The surface this nanobody covers is mostly helical, with aromatic and other nonpolar side chains lying among charged and polar ones, and a loop adding more of both kinds. It belongs to a helix-turn-helix domain-containing protein from Bacillota, and the sequence used may be a single domain of that protein.

Target sequence: MKSIKVMLKPNNKQKTKLFLYANTARFAYNWTIAKQQENFQNSGKFINDSILRKQFTQMKKLDEFNWLNNVSNNVTKQAIKDAC

Starting nanobody: QVQLVESGGGLVQPGGSLRLSCAASGSNFRNSDMGWYRQAPGKQRELVAHIFSTGITNYADSVKGRFTISRDNAKNTVYLQMNSLKPEDTAVYYCNELRFPRGESDDDVPPPKSSWGQGTQVTVSS

In silico complex, binder last:
Amino acid sequence: MKSIKVMLKPNNKQKTKLFLYANTARFAYNWTIAKQQENFQNSGKFINDSILRKQFTQMKKLDEFNWLNNVSNNVTKQAIKDAC
Amino acid sequence: QVQLVESGGGLVQPGGSLRLSCAASGSNFRNSDMGWYRQAPGKQRELVAHIFSTGITNYADSVKGRFTISRDNAKNTVYLQMNSLKPEDTAVYYCNELRFPRGESDDDVPPPKSSWGQGTQVTVSS
């Protein structure tokens, strides 16, 4: 039995939310890649994903990045883990 | 202190092109993330394009395929090439610099620092 059949044909509000989720996850992933590349260039080592999550949480507190708070923290957490 | 100066805005017909520039001073540009945001009257400021210190880019879906963000670290400048402009692109465009200061330990995660330019008006109209 399919447990999420309702989301197979999303309405316009659901479509907007799905785009926001995808954009947020893509941003968090690319941000993590960029920060790890920067960390490696500066120190020769990658840093722990927990430190990156703390940095991302601090970024979300800025007014210009408040749109990142419109999705579950699990979405951005998973994107950061996937990039590591 | 970081200063960001935008230029290149103006009036253009639909389908036209503009190239915005943002010159940065007083910063470690190589290690900064740069972005372009826009704000139309009566609307909230929205992300248009972001370029990380490494050159990786992100775009809002509304501008993908039409706008290109790039950076020139030798000139401390970020660009936004805007093609196929639409009336909906009319806004004040702002340059943003974001830096993540390094902590002294794993538990020391300093707040990021964000700087903004003054904005440049882009108007797309017949």
């Amino acid at each position: 039995m399919k447990s999420i059949k309702v989301m197979l044909k999303p309405n316009n509000k659901q479509k907007t939310k799905l785009f926001l989720y995808a954009n947020t996850a893509r941003f968090a992933y690319n941000w993590t890649i960029a920060k790890q590349q920067e960390n490696f260039q500066n120190s020769g080592k990658f840093i722990n994903d927990s430190i990156l999550r703390k940095q991302f949480t601090q970024m979300k507190k800025l007014d210009e990045f408040n749109w990142l708070n419109n999705v579950s923290n699990n979405v951005t957490k998973q994107a950061i883990k996937d990039a590591c | 202190q970081v200063q960001l100066v935008e230029s290149g805005g103006g009036l253009v017909q639909p389908g036209g092109s503009l190239r915005l520039s943002c010159a940065a001073s007083g910063s470690n540009f190589r290690n900064s993330d740069m972005g372009w945001y826009r704000q139309a009257p009566g609307k909230q400021r929205e992300l248009v394009a972001h370029i990380f210190s490494t050159g990786i880019t992100n775009y809002a879906d509304s501008v993908k395929g039409r706008f290109t963000i790039s950076r020139d670290n030798a000139k401390n400048t970020v660009y936004l090439q805007m093609n196929s402009l639409k009336p909906e692109d009319t806004a004040v465009y702002y340059c943003n610099e974001l830096r993540f200061p390094r902590g002294e330990s794993d538990d020391d995660v300093p707040p990021p620092k964000s700087s903004w330019g003054q904005g440049t008006q882009v108007t797309v109209s017949s």

Residues are numbered sequentially along each chain, with no antibody numbering scheme. None of these nanobodies has been made or assayed, so every structure and outcome is a prediction. Each mutant carries one replacement and is compared with the parent, the best design up to that point.

What happens with isoleucine in place of His50, in the binder's CDR2? The mutant ranks lower, and histidine stays. His50 rests against the target's Phe27, whereas the isoleucine mutant cannot be placed reliably on the target. A flat ring may suit this aromatic neighbor better than a branched chain does.

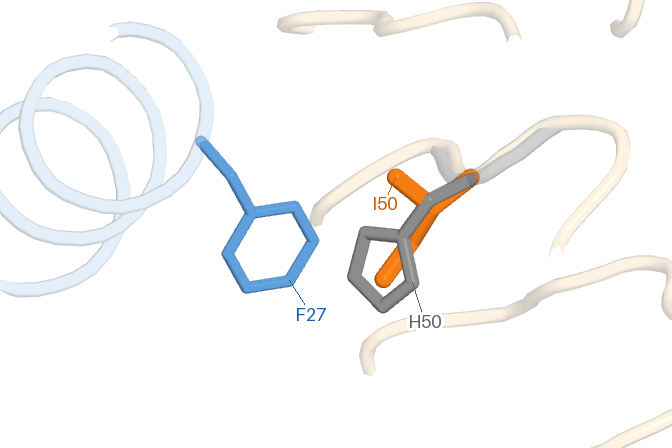
Isoleucine in place of His50, overlaid on the parent's pose near target Phe27, with the old side chain gray, the new one orange and the target's residues blue. Here and below, any dashes link polar atoms that lie close in one sampled model; a bond that most other predictions lack is treated as absent in the text.

How does histidine fare in place of Asn96, at the base of CDR3? It ranks higher, and this mutant becomes the parent. Asparagine only grazes the target's Glu64, while histidine hydrogen bonds to it and lies against both Glu64 and Phe65. The binder's Pro112 also gains contact with target Met59. The ring probably helps by reaching the target's loop with a group that is both polar and able to pack.

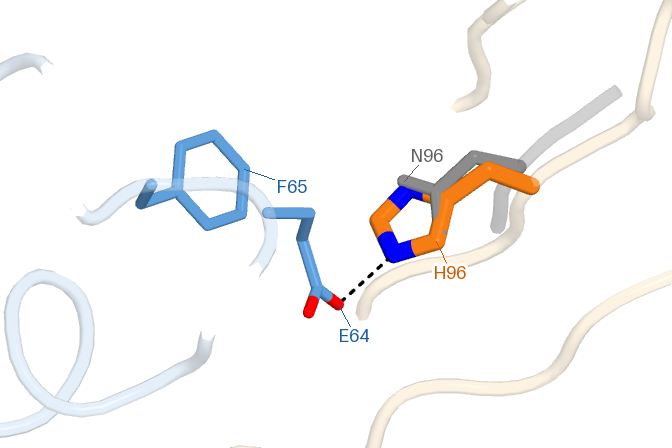
Histidine in place of Asn96, beside target Glu64 and Phe65.

What about leucine in place of Thr54, in CDR2? The calculation strongly disfavors it, so threonine is kept. Thr54 sits against Ala34 and Gln37 on a target helix, and the mutant has no dependable pose. There may be too little room there for the longer side chain.

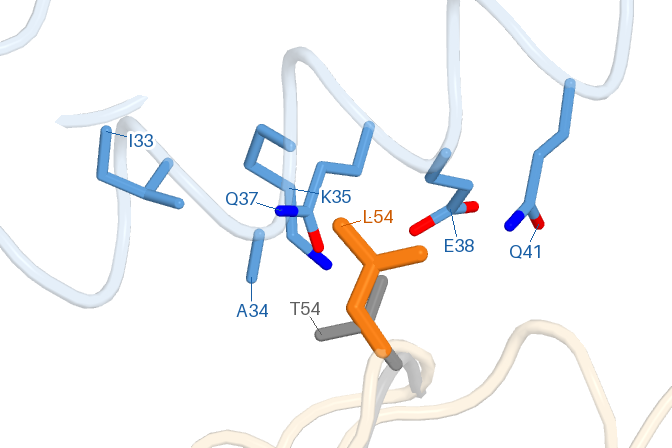
Leucine in place of Thr54, overlaid on the parent's pose near target Ala34, Gln37, Glu38 and their neighbors.

Where does arginine in place of the neighboring Ser53 rank? It ranks lower and is dropped. Serine hydrogen bonds to the target's Glu38, but arginine merely leans on that residue despite its opposite charge. The binder's Ile56 also loses target Asn30, and its Phe100 loses Trp31 and Met59, although its Leu47 gains Phe27. The long side chain seems to shift the wider fit.

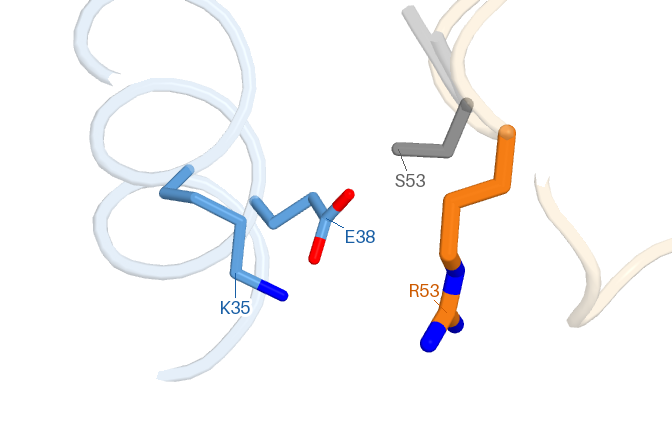
Arginine in place of Ser53, with target Lys35 and Glu38.

What comes of reversing a charge in CDR3, with glutamate in place of Arg102? The calculation favors this mutant, which becomes the parent. Arginine has no consistent partner on the target, and glutamate only brushes Asn42. Elsewhere, binder Ser53 settles against target Glu38 and binder Asn58 gains a hydrogen bond to Arg26, while binder Ile56 leaves Ile33 and Ala34. The contacts at position 102 explain little, so the benefit may come indirectly from charge or loop shape.

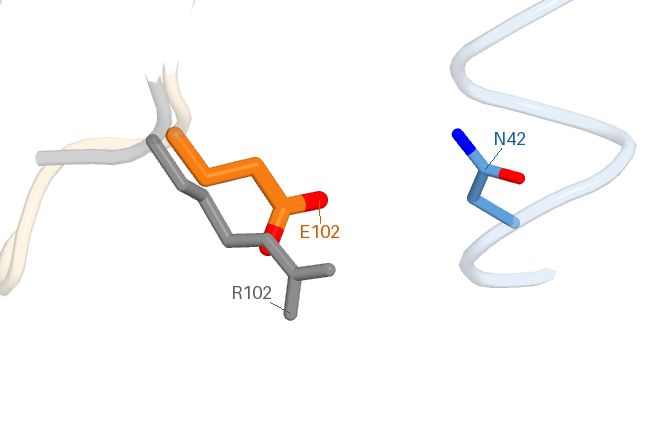
Glutamate in place of Arg102, near target Asn42.

How is glutamine in place of Phe52, in CDR2, received? It ranks far lower, and the parent stands. The phenylalanine ring touches the target's Phe27, Asn30, Trp31 and Ala34, and with glutamine no trustworthy pose emerges. A flexible polar amide is probably a poor match for this largely nonpolar patch.

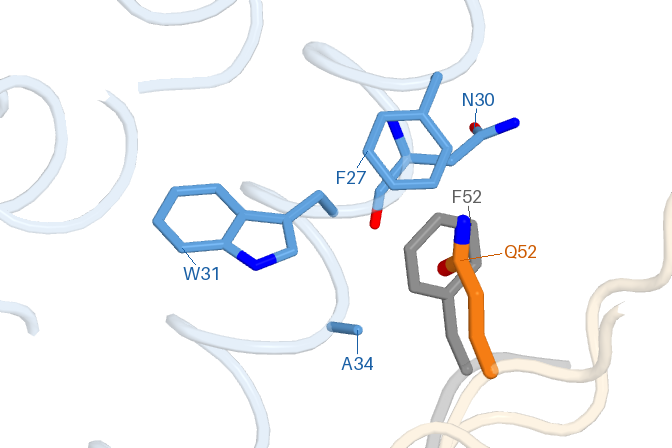
Glutamine in place of Phe52, with target Phe27, Asn30, Trp31 and Ala34.

Does valine in place of Ile56, one carbon less in CDR2, make a difference? The mutant ranks higher and is carried forward as the parent. Both side chains lie against the target's Asn30, and the only other change is that binder Thr54 loses contact with target Gln37. These contacts do not account for the gain, though they show that the smaller residue still reaches its partner.

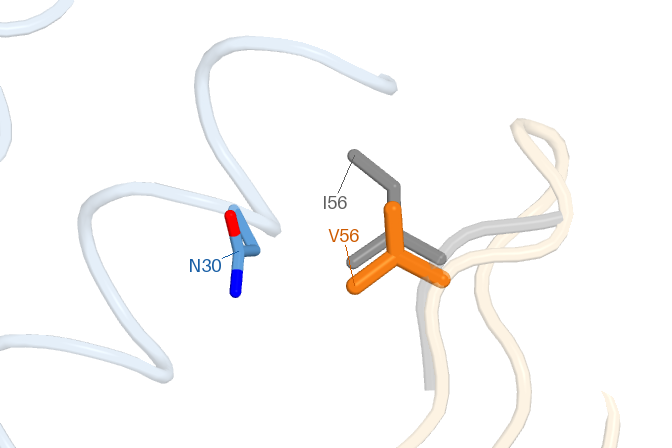
Valine in place of Ile56, against target Asn30.

What follows from tyrosine in place of Glu102, in CDR3? It is strongly disfavored by the calculation, and glutamate remains. Tyrosine turns a glancing contact with the target's Asn42 into a hydrogen bond, but the binder's Asn31 loses its own bond to that residue. Binder His50 also parts from target Phe65, while Thr54 and Pro112 pick up target Gln37 and Leu62, respectively. The new bond may simply displace an existing one. Since glutamate outranks both arginine and tyrosine, its negative charge may matter too.

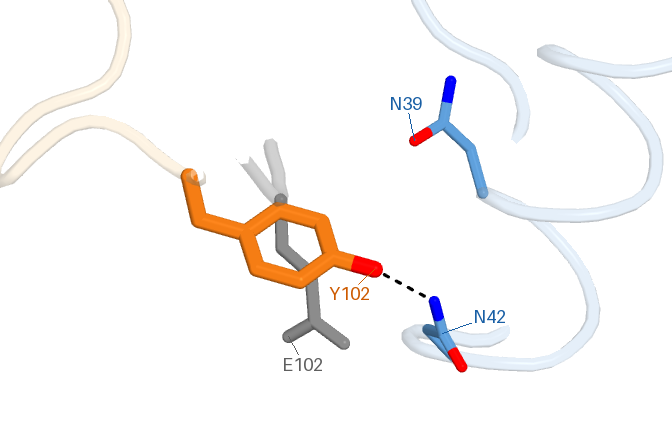
Tyrosine in place of Glu102, with target Asn39 and Asn42.

How does proline do in place of Val109, further along CDR3? It ranks lower, so valine is retained. Either residue packs against the target's Lys54 and Gln55, but only valine makes a backbone hydrogen bond to Gln58. Binder Asp107 gains a backbone bond to Lys54, and binder Asn31 loses its bond to Asn42. Proline has no backbone NH and restricts the chain's shape, either of which could cost the link to Gln58.

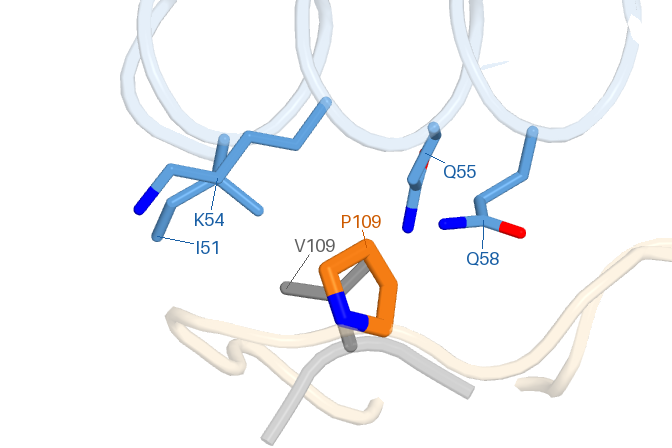
Proline in place of Val109, with target Ile51, Lys54, Gln55 and Gln58.

What does glutamine in place of Phe52 do now that the parent carries Val56? Again it ranks far lower and is discarded. The ring's contacts with target Phe27, Asn30, Trp31 and Ala34 give way to an uncertain placement of the binder. The change at position 56 does not appear to make that ring any more dispensable.

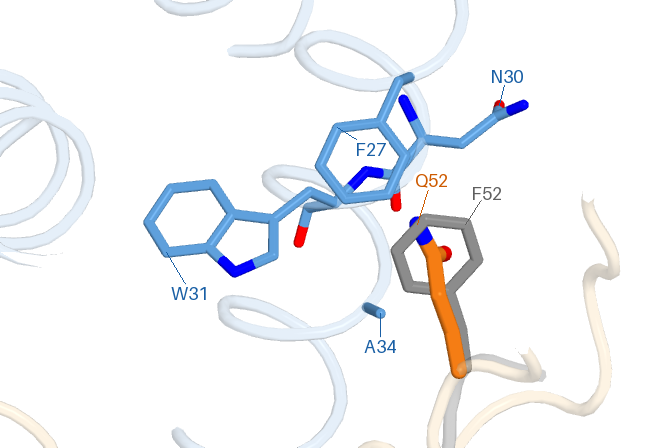
Glutamine in place of Phe52, shown among target Phe27, Asn30, Trp31 and Ala34.

And lysine in place of Ser53, in CDR2? The calculation disfavors it heavily, and serine stays. Lysine still touches the target's Glu38 and exchanges serine's hydrogen bond for a salt bridge. However, binder Asp33 loses its salt bridge to target Lys35, and binder Asn31 loses both Glu38 and Asn42. New contacts from the binder's Leu47 and Thr54 evidently do not compensate. Together with the arginine mutant, this suggests that a long, positive side chain here disturbs its surroundings, even with an acidic partner available.

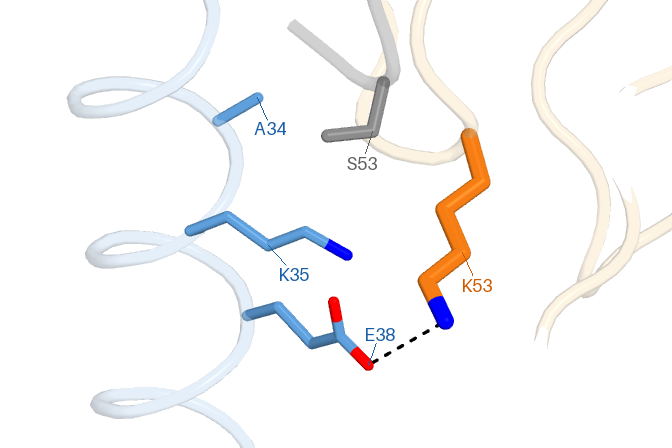
Lysine in place of Ser53, with target Ala34, Lys35 and Glu38.

What is the effect of isoleucine in place of Ser32, in CDR1? This mutant ranks far lower and is set aside. Both residues hardly reach the target's Glu38, and the one loss is between binder His50 and target Phe65. That does little to explain so large a drop, though a bulky nonpolar residue might alter the shape of CDR1.

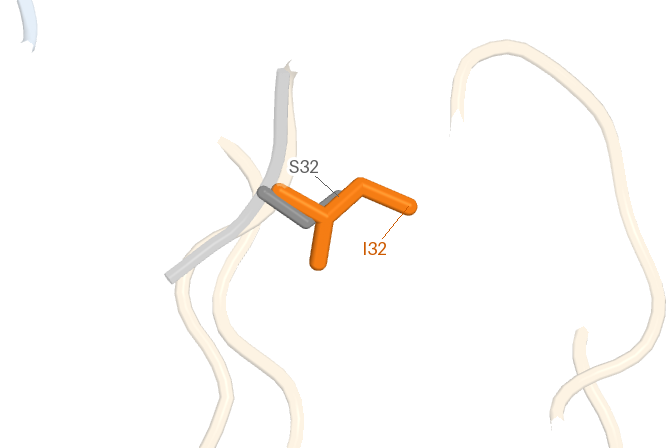
Isoleucine in place of Ser32, with no target residue near enough to be drawn.

How does tyrosine in place of His50, in CDR2, compare? It ranks lower, leaving the parent unchanged. Tyrosine keeps histidine's contacts with the target's Phe27 and Phe65, but binder Asn58 loses its hydrogen bond to target Arg26. With isoleucine also disfavored, the position seems to prefer histidine's compact, polar ring.

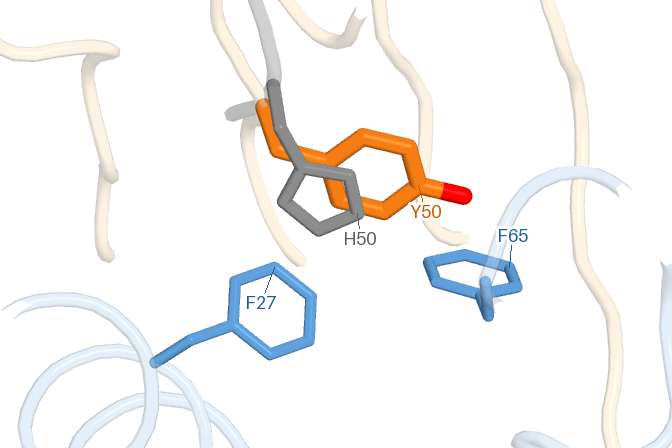
Tyrosine in place of His50, beside target Phe27 and Phe65.

What does proline in place of Ser105 bring to CDR3? It is disfavored by the calculation and is not kept. Serine has no lasting contact with the target, whereas proline rests on Ile51. The added contact does not explain the lower rank, and proline may constrain the loop in an unhelpful way.

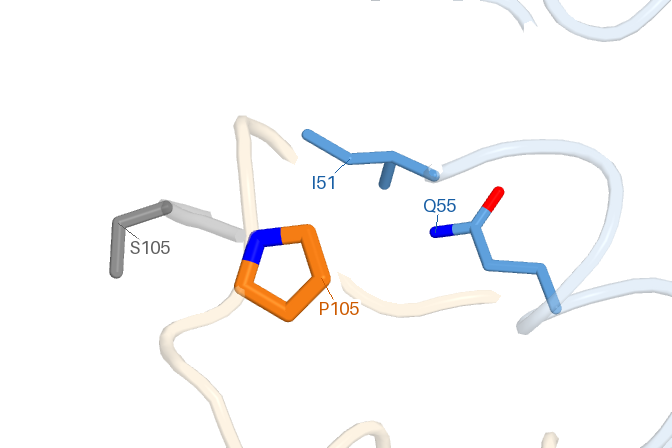
Proline in place of Ser105, with the parent overlaid on the mutant's pose near target Ile51 and Gln55.

Where does tryptophan in place of Phe52 leave the design? It ranks far below the parent, which keeps phenylalanine. Tryptophan meets the same target residues, Phe27, Asn30, Trp31 and Ala34. Binder Asn58 loses contact with Phe27, while Thr54 and Pro112 gain target Gln37 and Leu62, respectively. The larger ring may fit the patch awkwardly, although the contacts alone do not explain the size of the fall.

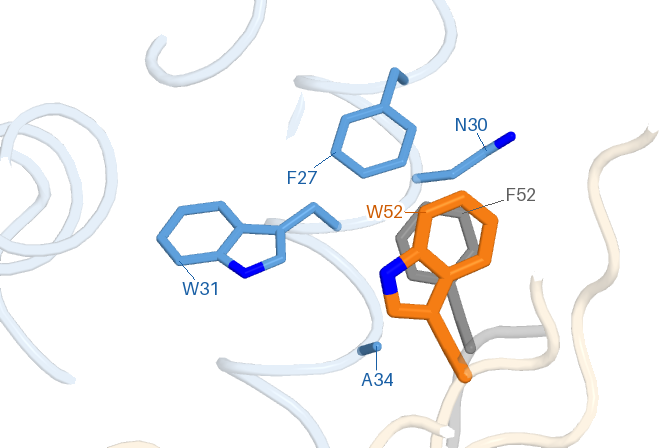
Tryptophan in place of Phe52, with target Phe27, Asn30, Trp31 and Ala34.

What of lysine in place of Phe52? It is strongly disfavored by the calculation and is not adopted. Where phenylalanine nestles against target Phe27, Asn30, Trp31 and Ala34, lysine yields no reliable pose. Burying a charge there is probably costly, and the glutamine and tryptophan mutants suggest that both nonpolar character and size count.

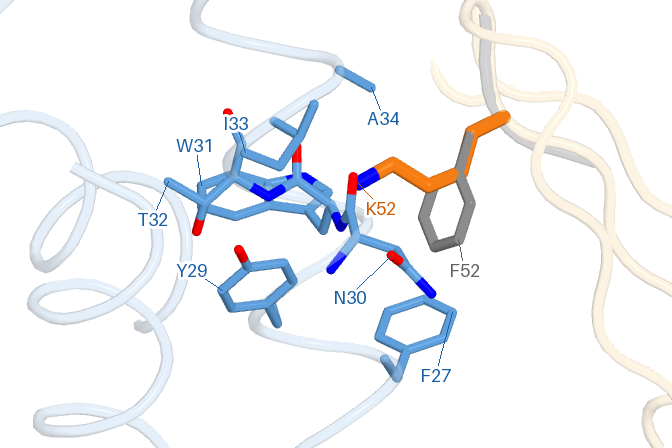
Lysine in place of Phe52, overlaid on the parent's pose near target Phe27, Asn30, Trp31, Ala34 and their neighbors.

The best design overall has histidine in place of Asn96, glutamate in place of Arg102 and valine in place of Ile56. It ranks far higher than the starting nanobody, and its interface is predicted with moderate confidence.

Final nanobody: QVQLVESGGGLVQPGGSLRLSCAASGSNFRNSDMGWYRQAPGKQRELVAHIFSTGVTNYADSVKGRFTISRDNAKNTVYLQMNSLKPEDTAVYYCHELRFPEGESDDDVPPPKSSWGQGTQVTVSS

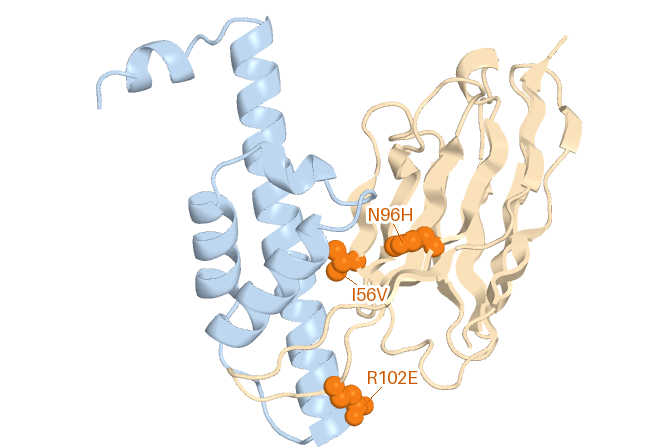
The whole final complex, with the target pale blue, the binder pale orange and the replaced side chains Val56, His96 and Glu102 as orange spheres.

Against this target, the predictions favor a closely fitted CDR2. Binder position 52 does best with phenylalanine on the patch formed by target Phe27, Asn30, Trp31 and Ala34, and position 50 with histidine against Phe27 and Phe65. Small side chains are preferred nearby: Ser53 bonding to target Glu38, Thr54 against Ala34 and Val56 against Asn30.

In CDR3, the predictions favor His96, which both bonds and packs at the target's Glu64 and Phe65 loop, along with glutamate at 102 and Val109 with its backbone bond to target Gln58. The binder's Leu98 and Phe100 cover nonpolar surface around target Met59, while Asn31 and Asp33 in CDR1 make polar links to target Asn42 and Lys35, though no mutant tests these binder positions directly.

The calculation advises against glutamine, lysine or tryptophan at binder position 52, longer side chains at 53 and 54, isoleucine at 32 or 50, tyrosine at 50 or 102, and proline at 105 or 109. It tends to favor side chains of modest size that suit their patch, and a new hydrogen bond or salt bridge has to be weighed against the contacts lost around it.